# Fitting a minibinder to a GAD domain

A phenylalanine projects from a helix of the target, a GAD domain-containing protein from Enterobacteriaceae, and nestles among the aromatic side chains of an 85-residue minibinder.

Target sequence: MSLLYLQVRANDPKGRVAALRVPGGASLTRKQIDEYGNFVKIYGAKGLAYIKVNERAKGLEGINSPVAKFLNAEIIEDILDRTAAQDGDMIFFGADNKKIVADAMGALRLKVGKALV

Starting binder: PKNYEYIPVPKMSLEEKHALFRRYRRRARRFDRKIASGEISLEEAYGDPAYEDATGGVAFFRVFYPDETAGLENENDEDDEDDDQ

This is the structural model for those sequences.
């Protein structure tokens, strides 16, 4: 399970977006995803976004993500390349200042790791 | 963590960010009110693509543009304006 720090490209260099790839995580239910979103808020994060990777070879048609409508195919492919995403994976995103995002996404990594294998 | 990577996020004006966030927030709050009143169950909301779309829009701005949207979180909705129901 890998944690990748991504710097938000908006004109705010003090913010950080962390991406967490969860192998096999595309099987998580919406209820489980919402529960993880509430979990990261305990650590001060504002919320959690996600990309489910069903069939990576299909590009946008092979993913399920409520935030994909704000990203284009080039950005999505770049994210999947940088996280080394494979079919059946989940990518979680959290953002905030560097300290909060590191704490929240680090804790999420451990919690998801215990739950999935 | 010694290394990190950039991922570019599409540019939007501040006005565009506010307008989109407010639209998705209003839709999400409409669902939240229906759930709270019992008009729909949480399970029914989870099965509705419109709920996923609305809550996903809110999540996007909270995650990718938190500073630009934080001041809007406490706004009251305009009750006489609907998003095409």
């Amino acid at each position: 399970m890998s944690l990748l720090y991504l710097q938000v490209r908006a004109n705010d260099p003090k913010g950080r977006v962390a991406a967490l790839r969860v192998p096999g995580g595309a099987s998580l239910t919406r209820k489980q995803i919402d529960e993880y979103g509430n979990f990261v808020k305990i650590y001060g994060a504002k919320g959690l976004a996600y990309i489910k990777v069903n069939e990576r070879a299909k590009g946008l048609e092979g993913i399920n993500s409520p935030v994909a409508k704000f990203l284009n195919a080039e950005i999505i492919e770049d994210i999947l390349d940088r996280t080394a995403a494979q079919d059946g994976d989940m990518i979680f995103f959290g953002a905030d200042n560097k300290k909060i995002v590191a704490d929240a996404m680090g804790a999420l990594r451990l919690k998801v790791g215990k739950a999935l294998v | 963590p010694k290394n990190y990577e950039y991922i570019p996020v599409p540019k939007m004006s501040l006005e565009e960010k506010h307008a989109l966030f407010r639209r998705y927030r209003r839709r999400a709050r409409r669902f939240d009110r229906k759930i709270a009143s019992g008009e729909i169950s949480l399970e029914e909301a989870y099965g509705d693509p419109a709920y996923e779309d609305a809550t996903g829009g809110v999540a996007f701005f909270r995650v990718f543009y938190p500073d630009e949207t934080a001041g809007l979180e406490n706004e009251n909705d305009e009750d006489d304006e609907d998003d095409d129901q």

That phenylalanine is target F70, and around it sit binder Y24, F60 and F61. Elsewhere, the binder's strand pairs with a target strand at Q7, and its second helix lies against target R30, K31 and D34.

Every structure here is predicted, and every effect comes from comparing modelled interfaces rather than from measurement. Each trial alters the template, meaning the best design so far.

## Trial 1: P8K + G56D

Binder P8, in the strand, grazes target I75, while G56 in the third helix brushes target P66, V67, K69 and F70. With both changes the design ranks better and becomes the template.

K8 still only grazes I75, but D56 settles against target P66, and binder K2 and Y4 gain contacts with target Y5 and D96 respectively. Removing proline may relax the strand, though either change could be responsible.

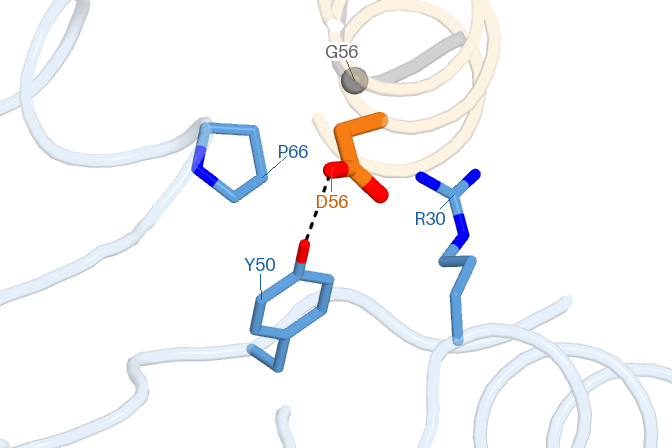
G56D near target R30, Y50 and P66, with the old side chain gray, the new one orange and target residues blue. Here and below, any dashes link polar atoms that lie close in one sampled model; a bond that most other predictions lack is treated as absent in the text.

## Trial 2: E5Y + F60H

Binder E5 pairs its backbone with target Y5 and Q7 and forms a salt bridge to R82. In the third helix, F60 lies against target V67, F70 and L71. The variant is far less likely to bind, by the model, and is dropped.

It has no reliable pose to inspect. Plausibly, tyrosine forfeits the charge pairing and histidine is too polar for the hydrophobic patch.

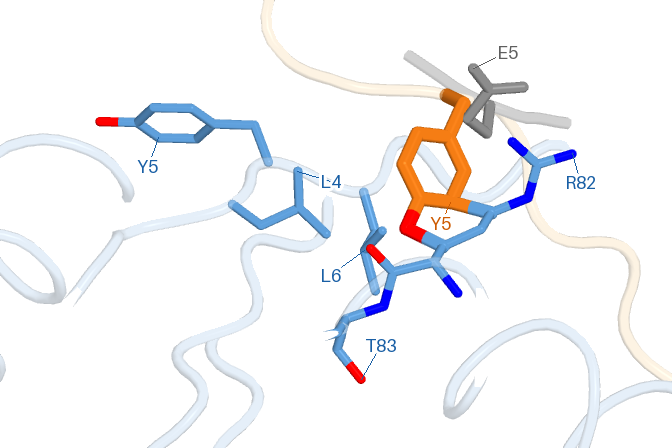
E5Y beside target L4, Y5, L6 and R82.

## Trial 3: G47A + A70E

Neither binder G47, in the second helix, nor A70, in the fourth, makes a consistent target contact. Computed binding goes up, and both changes are kept.

E70 now forms a salt bridge with target K98, and binder D67 gains a hydrogen bond to target N97. The charge pair may anchor the fourth helix. A47 still has no steady partner, but could help by stabilizing its own helix.

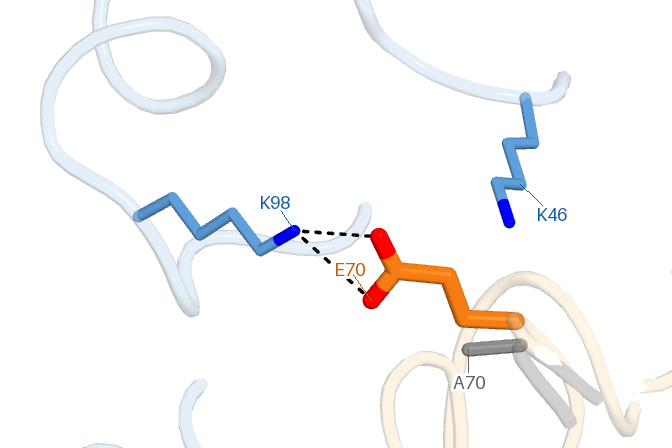
A70E with target K46 and K98.

## Trial 4: E52R + E73Q

Binder E52, in the third helix, skims target R30, Y50 and N64, and E73, in the fourth, just reaches target K46. The pair ranks far worse, so the template stays.

R52 presses against target R30, positive against positive, while Q73 has no steady contact. Binder Y46 loses its packing against R30 and its hydrogen bond to target D34. Repulsion probably unsettles this region, despite new salt bridges from binder D56 to target R30 and binder E70 to target K46.

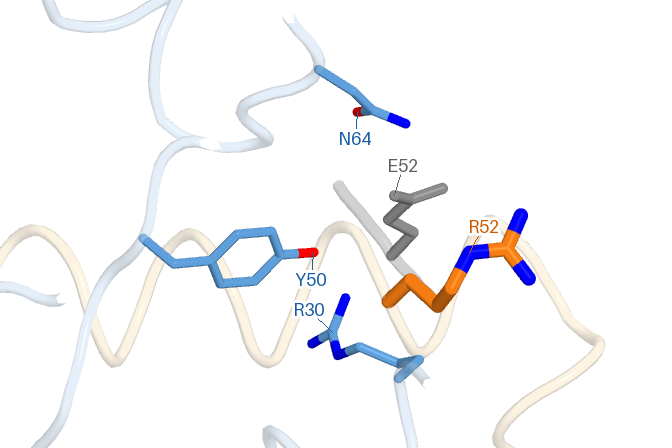
E52R near target R30, Y50 and N64.

## Trial 5: Y4I + D56I

Binder Y4, just before the strand, contacts target Y5, L6, Q7 and R16 and hydrogen-bonds to D96. Binder D56 rests on target P66. The result is expected to be a much weaker binder and is set aside.

The model cannot place it with confidence. Isoleucine lacks tyrosine's broad ring and hydroxyl, a likely cost at position 4, although D56I may also contribute.

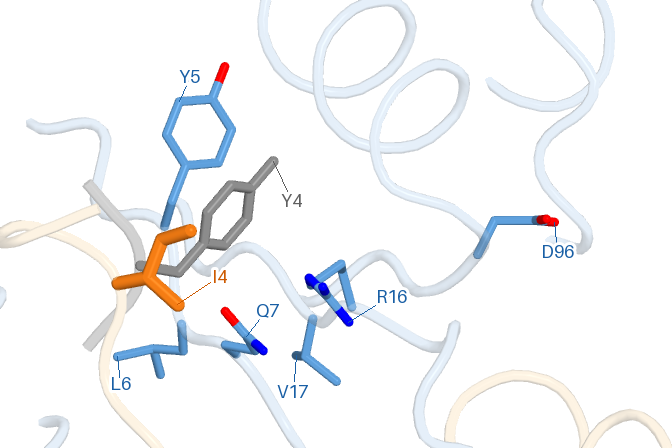
Y4I among target Y5, L6, Q7, R16 and D96.

## Trial 6: D56I + E73L

Here two binder acids turn hydrophobic: D56, against target P66, and E73, at the fringe of target K46. Computed binding drops sharply, and neither change is kept.

No dependable pose emerges, and the modest original contacts hardly explain so large a loss. A beta-branched residue may fit poorly at position 56, or removing negative charge may matter near the target's lysines.

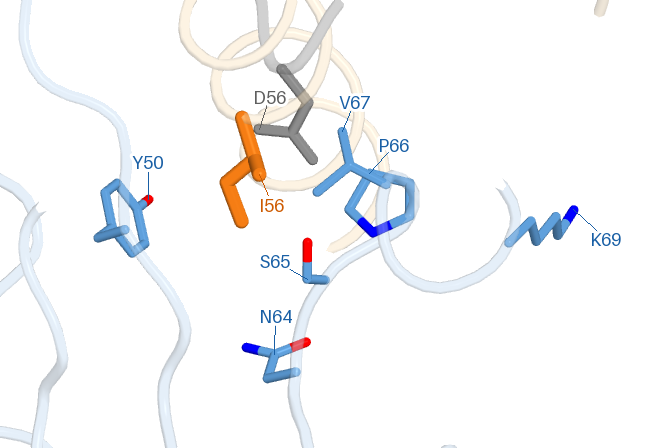
D56I beside target Y50, N64, P66, V67 and K69.

## Trial 7: I7T + P66S

Binder I7 tucks against target L6, V8 and I79 while its backbone pairs with Q7. Binder P66, in the fourth helix, sits on target A95 and N97. This variant ranks far below the template and is discarded.

Its placement is uncertain. Threonine would bring a hydroxyl into a hydrophobic patch, and serine would give up the packing of the proline ring.

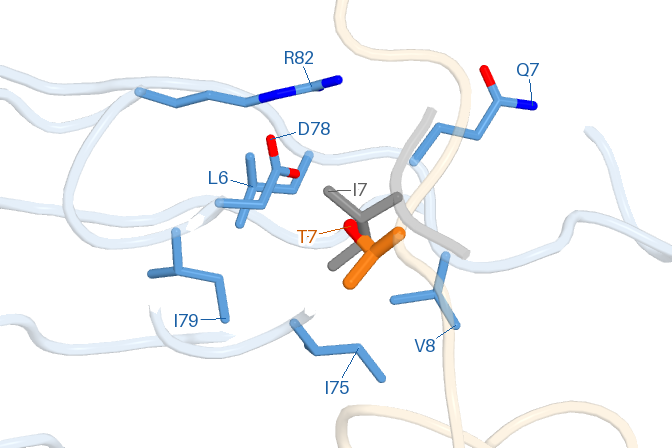
I7T near target L6, V8, I79 and R82.

## Trial 8: K2D + I7A

In the binder's opening loop, K2 leans on target Y5 and forms a salt bridge with D96. Binder I7 occupies the patch at target L6, V8 and I79. By the model, binding becomes far less likely, and the template holds.

Without a trustworthy pose, I can only infer that aspartate repels target D96, that alanine leaves the patch underfilled, or both.

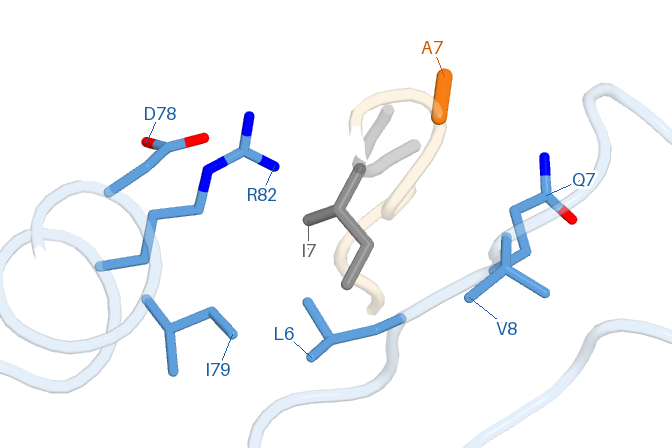
I7A laid onto the earlier design's pose, with target L6, V8, I79 and R82.

## Trial 9: N3M + Y6I

Binder N3, in the same loop, has only a glancing contact with target Y5. Binder Y6 stretches along target Q7 through A10, with a backbone hydrogen bond to R82. Computed binding falls steeply, so both changes are dropped.

The model finds no convincing arrangement. Losing the ring that covers the target strand seems the likelier cause, since N3 touches so little.

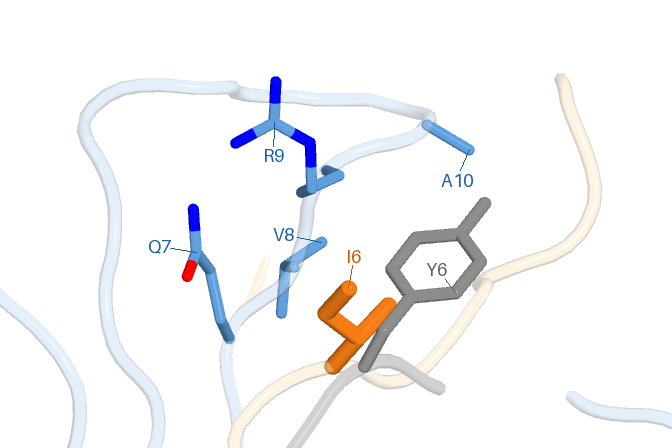
Y6I alongside target Q7, V8, R9 and A10.

## Trial 10: Y6S + F64G

Binder Y6 covers the target strand around Q7 and R9, and F64, in the third helix, meets target V8, V17 and F93. The design ranks far worse and goes no further.

Its bound position is unresolved. Both changes remove a large ring, presumably stripping away packing surface, and glycine may also loosen the helix.

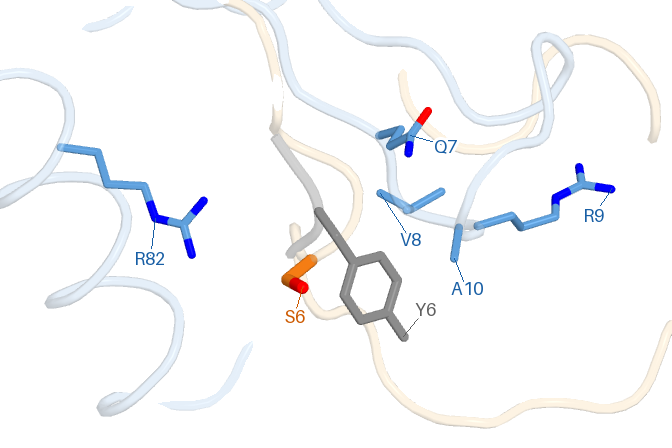
Y6S laid onto the earlier design's pose, beside target Q7, V8, R9, A10 and R82.

## Trial 11: I7K + E52L

Binder I7 faces target L6, V8 and I79, whereas E52 lightly contacts target R30, Y50 and N64. The model expects a far weaker binder, leaving the template in place.

There is no reliable pose, but both changes look chemically mismatched: lysine brings charge to a greasy surface, and leucine replaces an acid near an arginine.

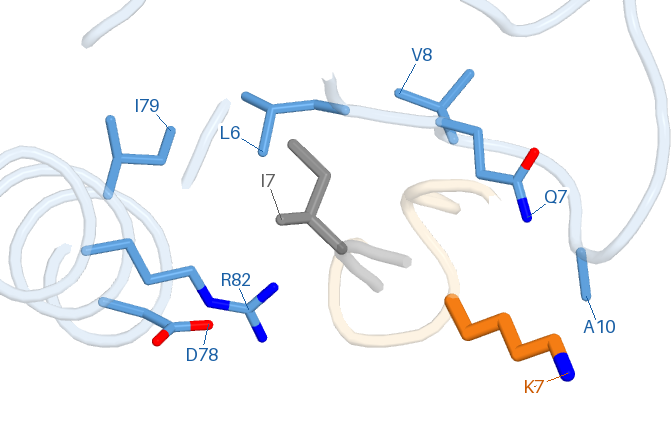
I7K laid onto the earlier design's pose, near target L6, V8, D78, I79 and R82.

## Trial 12: V63I + E73A

Binder V63, in the third helix, fits against target L48, A49, F93 and G94, while E73 brushes target K46. Computed binding goes down by a wide margin, and the pair is rejected.

The complex is not confidently modelled. Perhaps position 63 has no room for another carbon. However, every trial replacing E73 has fared badly, always alongside a second change, so that acid may matter more than its contacts suggest.

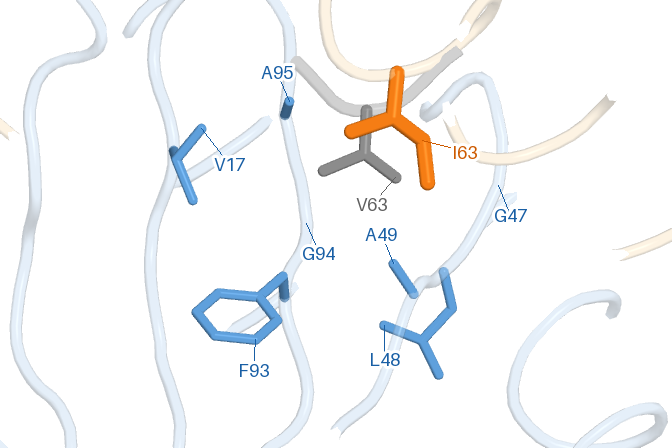
V63I among target V17, L48, A49, F93 and G94.

## Trial 13: I7L + R62K

Binder I7 contacts target L6, V8 and I79. In the third helix, R62 lies along target K46 and near the similarly charged K41. The variant is much less likely to bind, by the model, and is not kept.

Although both changes preserve chemical class, no credible pose remains. Isoleucine's beta-branched shape may suit the strand and its patch better than leucine does, but R62K could share the blame.

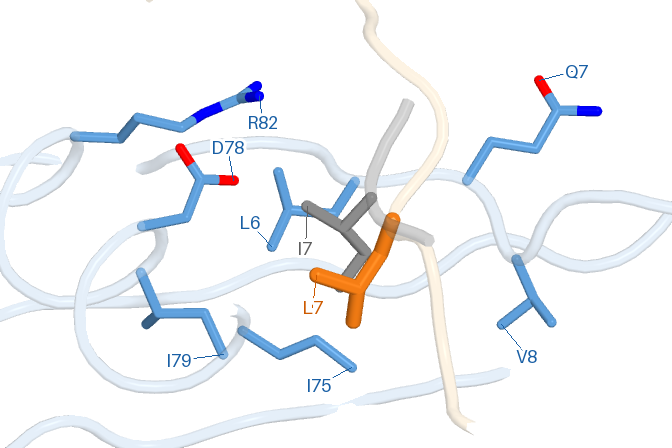
I7L with target L6, V8, I75, I79 and R82.

## Trial 14: D56G + F60Y

Binder D56 rests on target P66, and F60 lies against target V67, F70 and L71. The combination ranks better and becomes the template.

Y60 keeps the same partners, while the restored G56 only skims target P66 and V67. Strand pairing extends as binder I7 and V9 gain backbone hydrogen bonds to target R9, although binder Y4, Y6 and V63 each lose some packing. Tyrosine, unlike histidine, retains the six-membered ring, and glycine may give it room to settle. The trial cannot separate their effects.

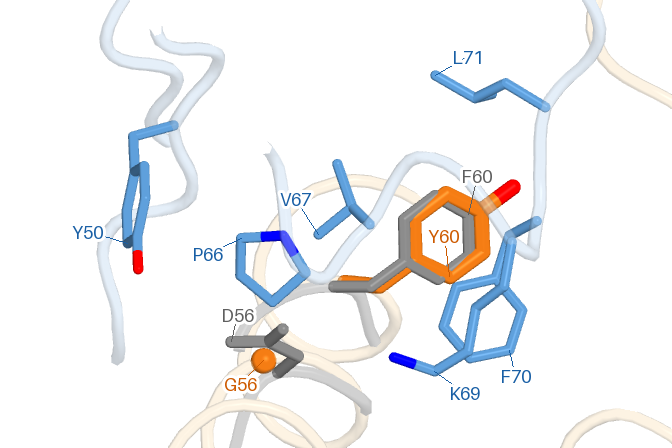
D56G + F60Y near target P66, V67, K69, F70 and L71.

## Trial 15: P1N + N76D

Binder P1 and N76 lie in loops at opposite ends of the chain, neither in steady contact with the target. Computed binding is essentially unchanged, and the template is retained.

The new residues find no partners either, which probably explains the indifference.

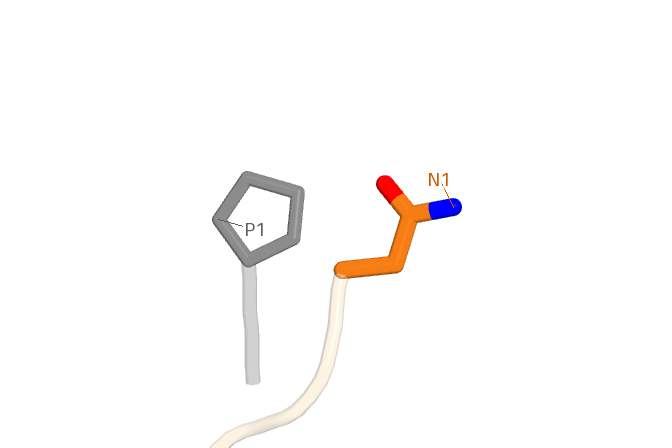
P1N, with no target residue close enough to draw.

## Trial 16: E5K + K17Q

Binder E5 pairs with target Y5 and Q7 through its backbone and with R82 through its charge. Binder K17, in the first helix, has no regular target contact. The design ranks worse and is set aside.

The pose shifts, and neither new residue holds a contact. Binder K2 loses target Y5 and D96, and binder Y4 loses target R16. Reversing the charge opposite R82 likely pushes this end of the strand away.

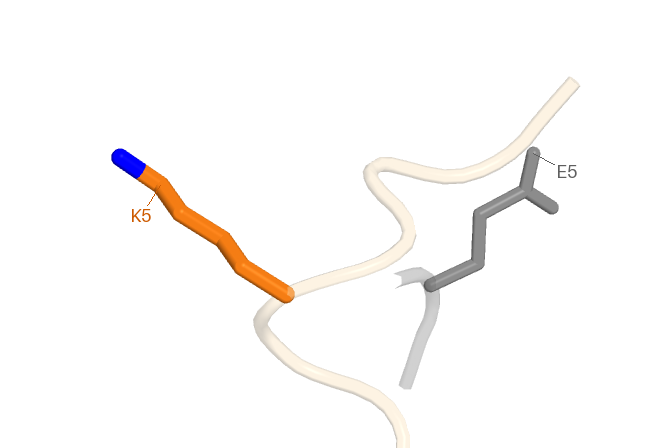
E5K with the old binder laid onto the new pose and no target residue close enough to draw.

## Trial 17: K11I + P66N

Binder K11, in the loop after the strand, touches target N11, and binder P66 sits on target A95 and N97. The variant is expected to be a weaker binder, so the template stands.

I11 keeps its contact, but N66 only grazes target K46, A95 and D96. Binder D67 loses its hydrogen bond to target N97, and binder E70 trades its salt bridge with target K98 for packing against K46. This suggests that proline positions the fourth helix, consistent with the P66S trial.

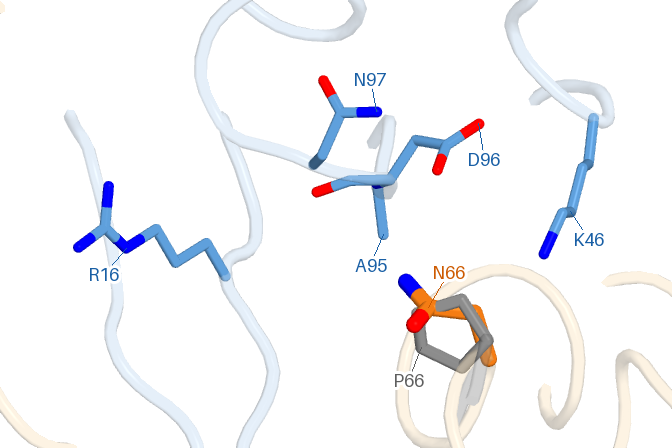
P66N near target K46, A95, D96 and N97.

## What this target wants

The best design comes from trial 14 and ranks far better than the start. It carries P8K + G47A + F60Y + A70E, with position 56 back at glycine.

Final binder: PKNYEYIKVPKMSLEEKHALFRRYRRRARRFDRKIASGEISLEEAYADPAYEDATGGVAYFRVFYPDETEGLENENDEDDEDDDQ

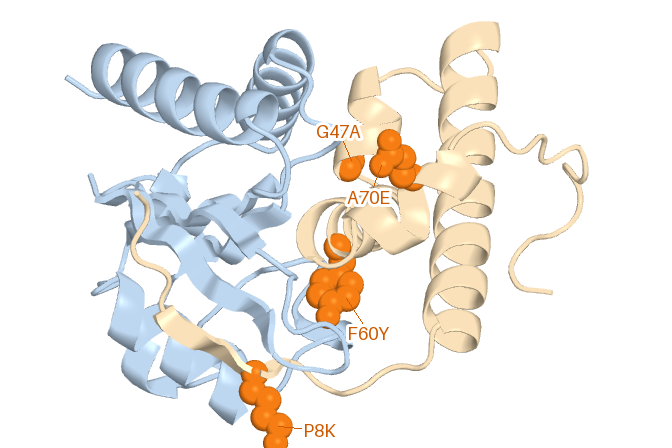
The final complex, with the target pale blue, the binder pale orange and side chains that differ from the start as orange spheres.

Because changes came in pairs, preferences at single positions are inferences. The predictions favor a binder strand paired with target Y5 through R9, carrying tyrosines at positions 4 and 6 and isoleucine at 7 against target L6 and I79. In the third helix they favor phenylalanine or tyrosine at 60 against target F70, a compact valine at 63 and phenylalanine at 64 near target F93, followed by proline at 66.

Around this core, they favor complementary charges: binder K2 with target D96, binder E5 with target R82, binder E70 with target K98, and an acid at binder position 52 near target R30. They argue against reversing those charges, shrinking the aromatic residues, placing isoleucine at 56, or assuming that a similar side chain will serve at 7 or 63.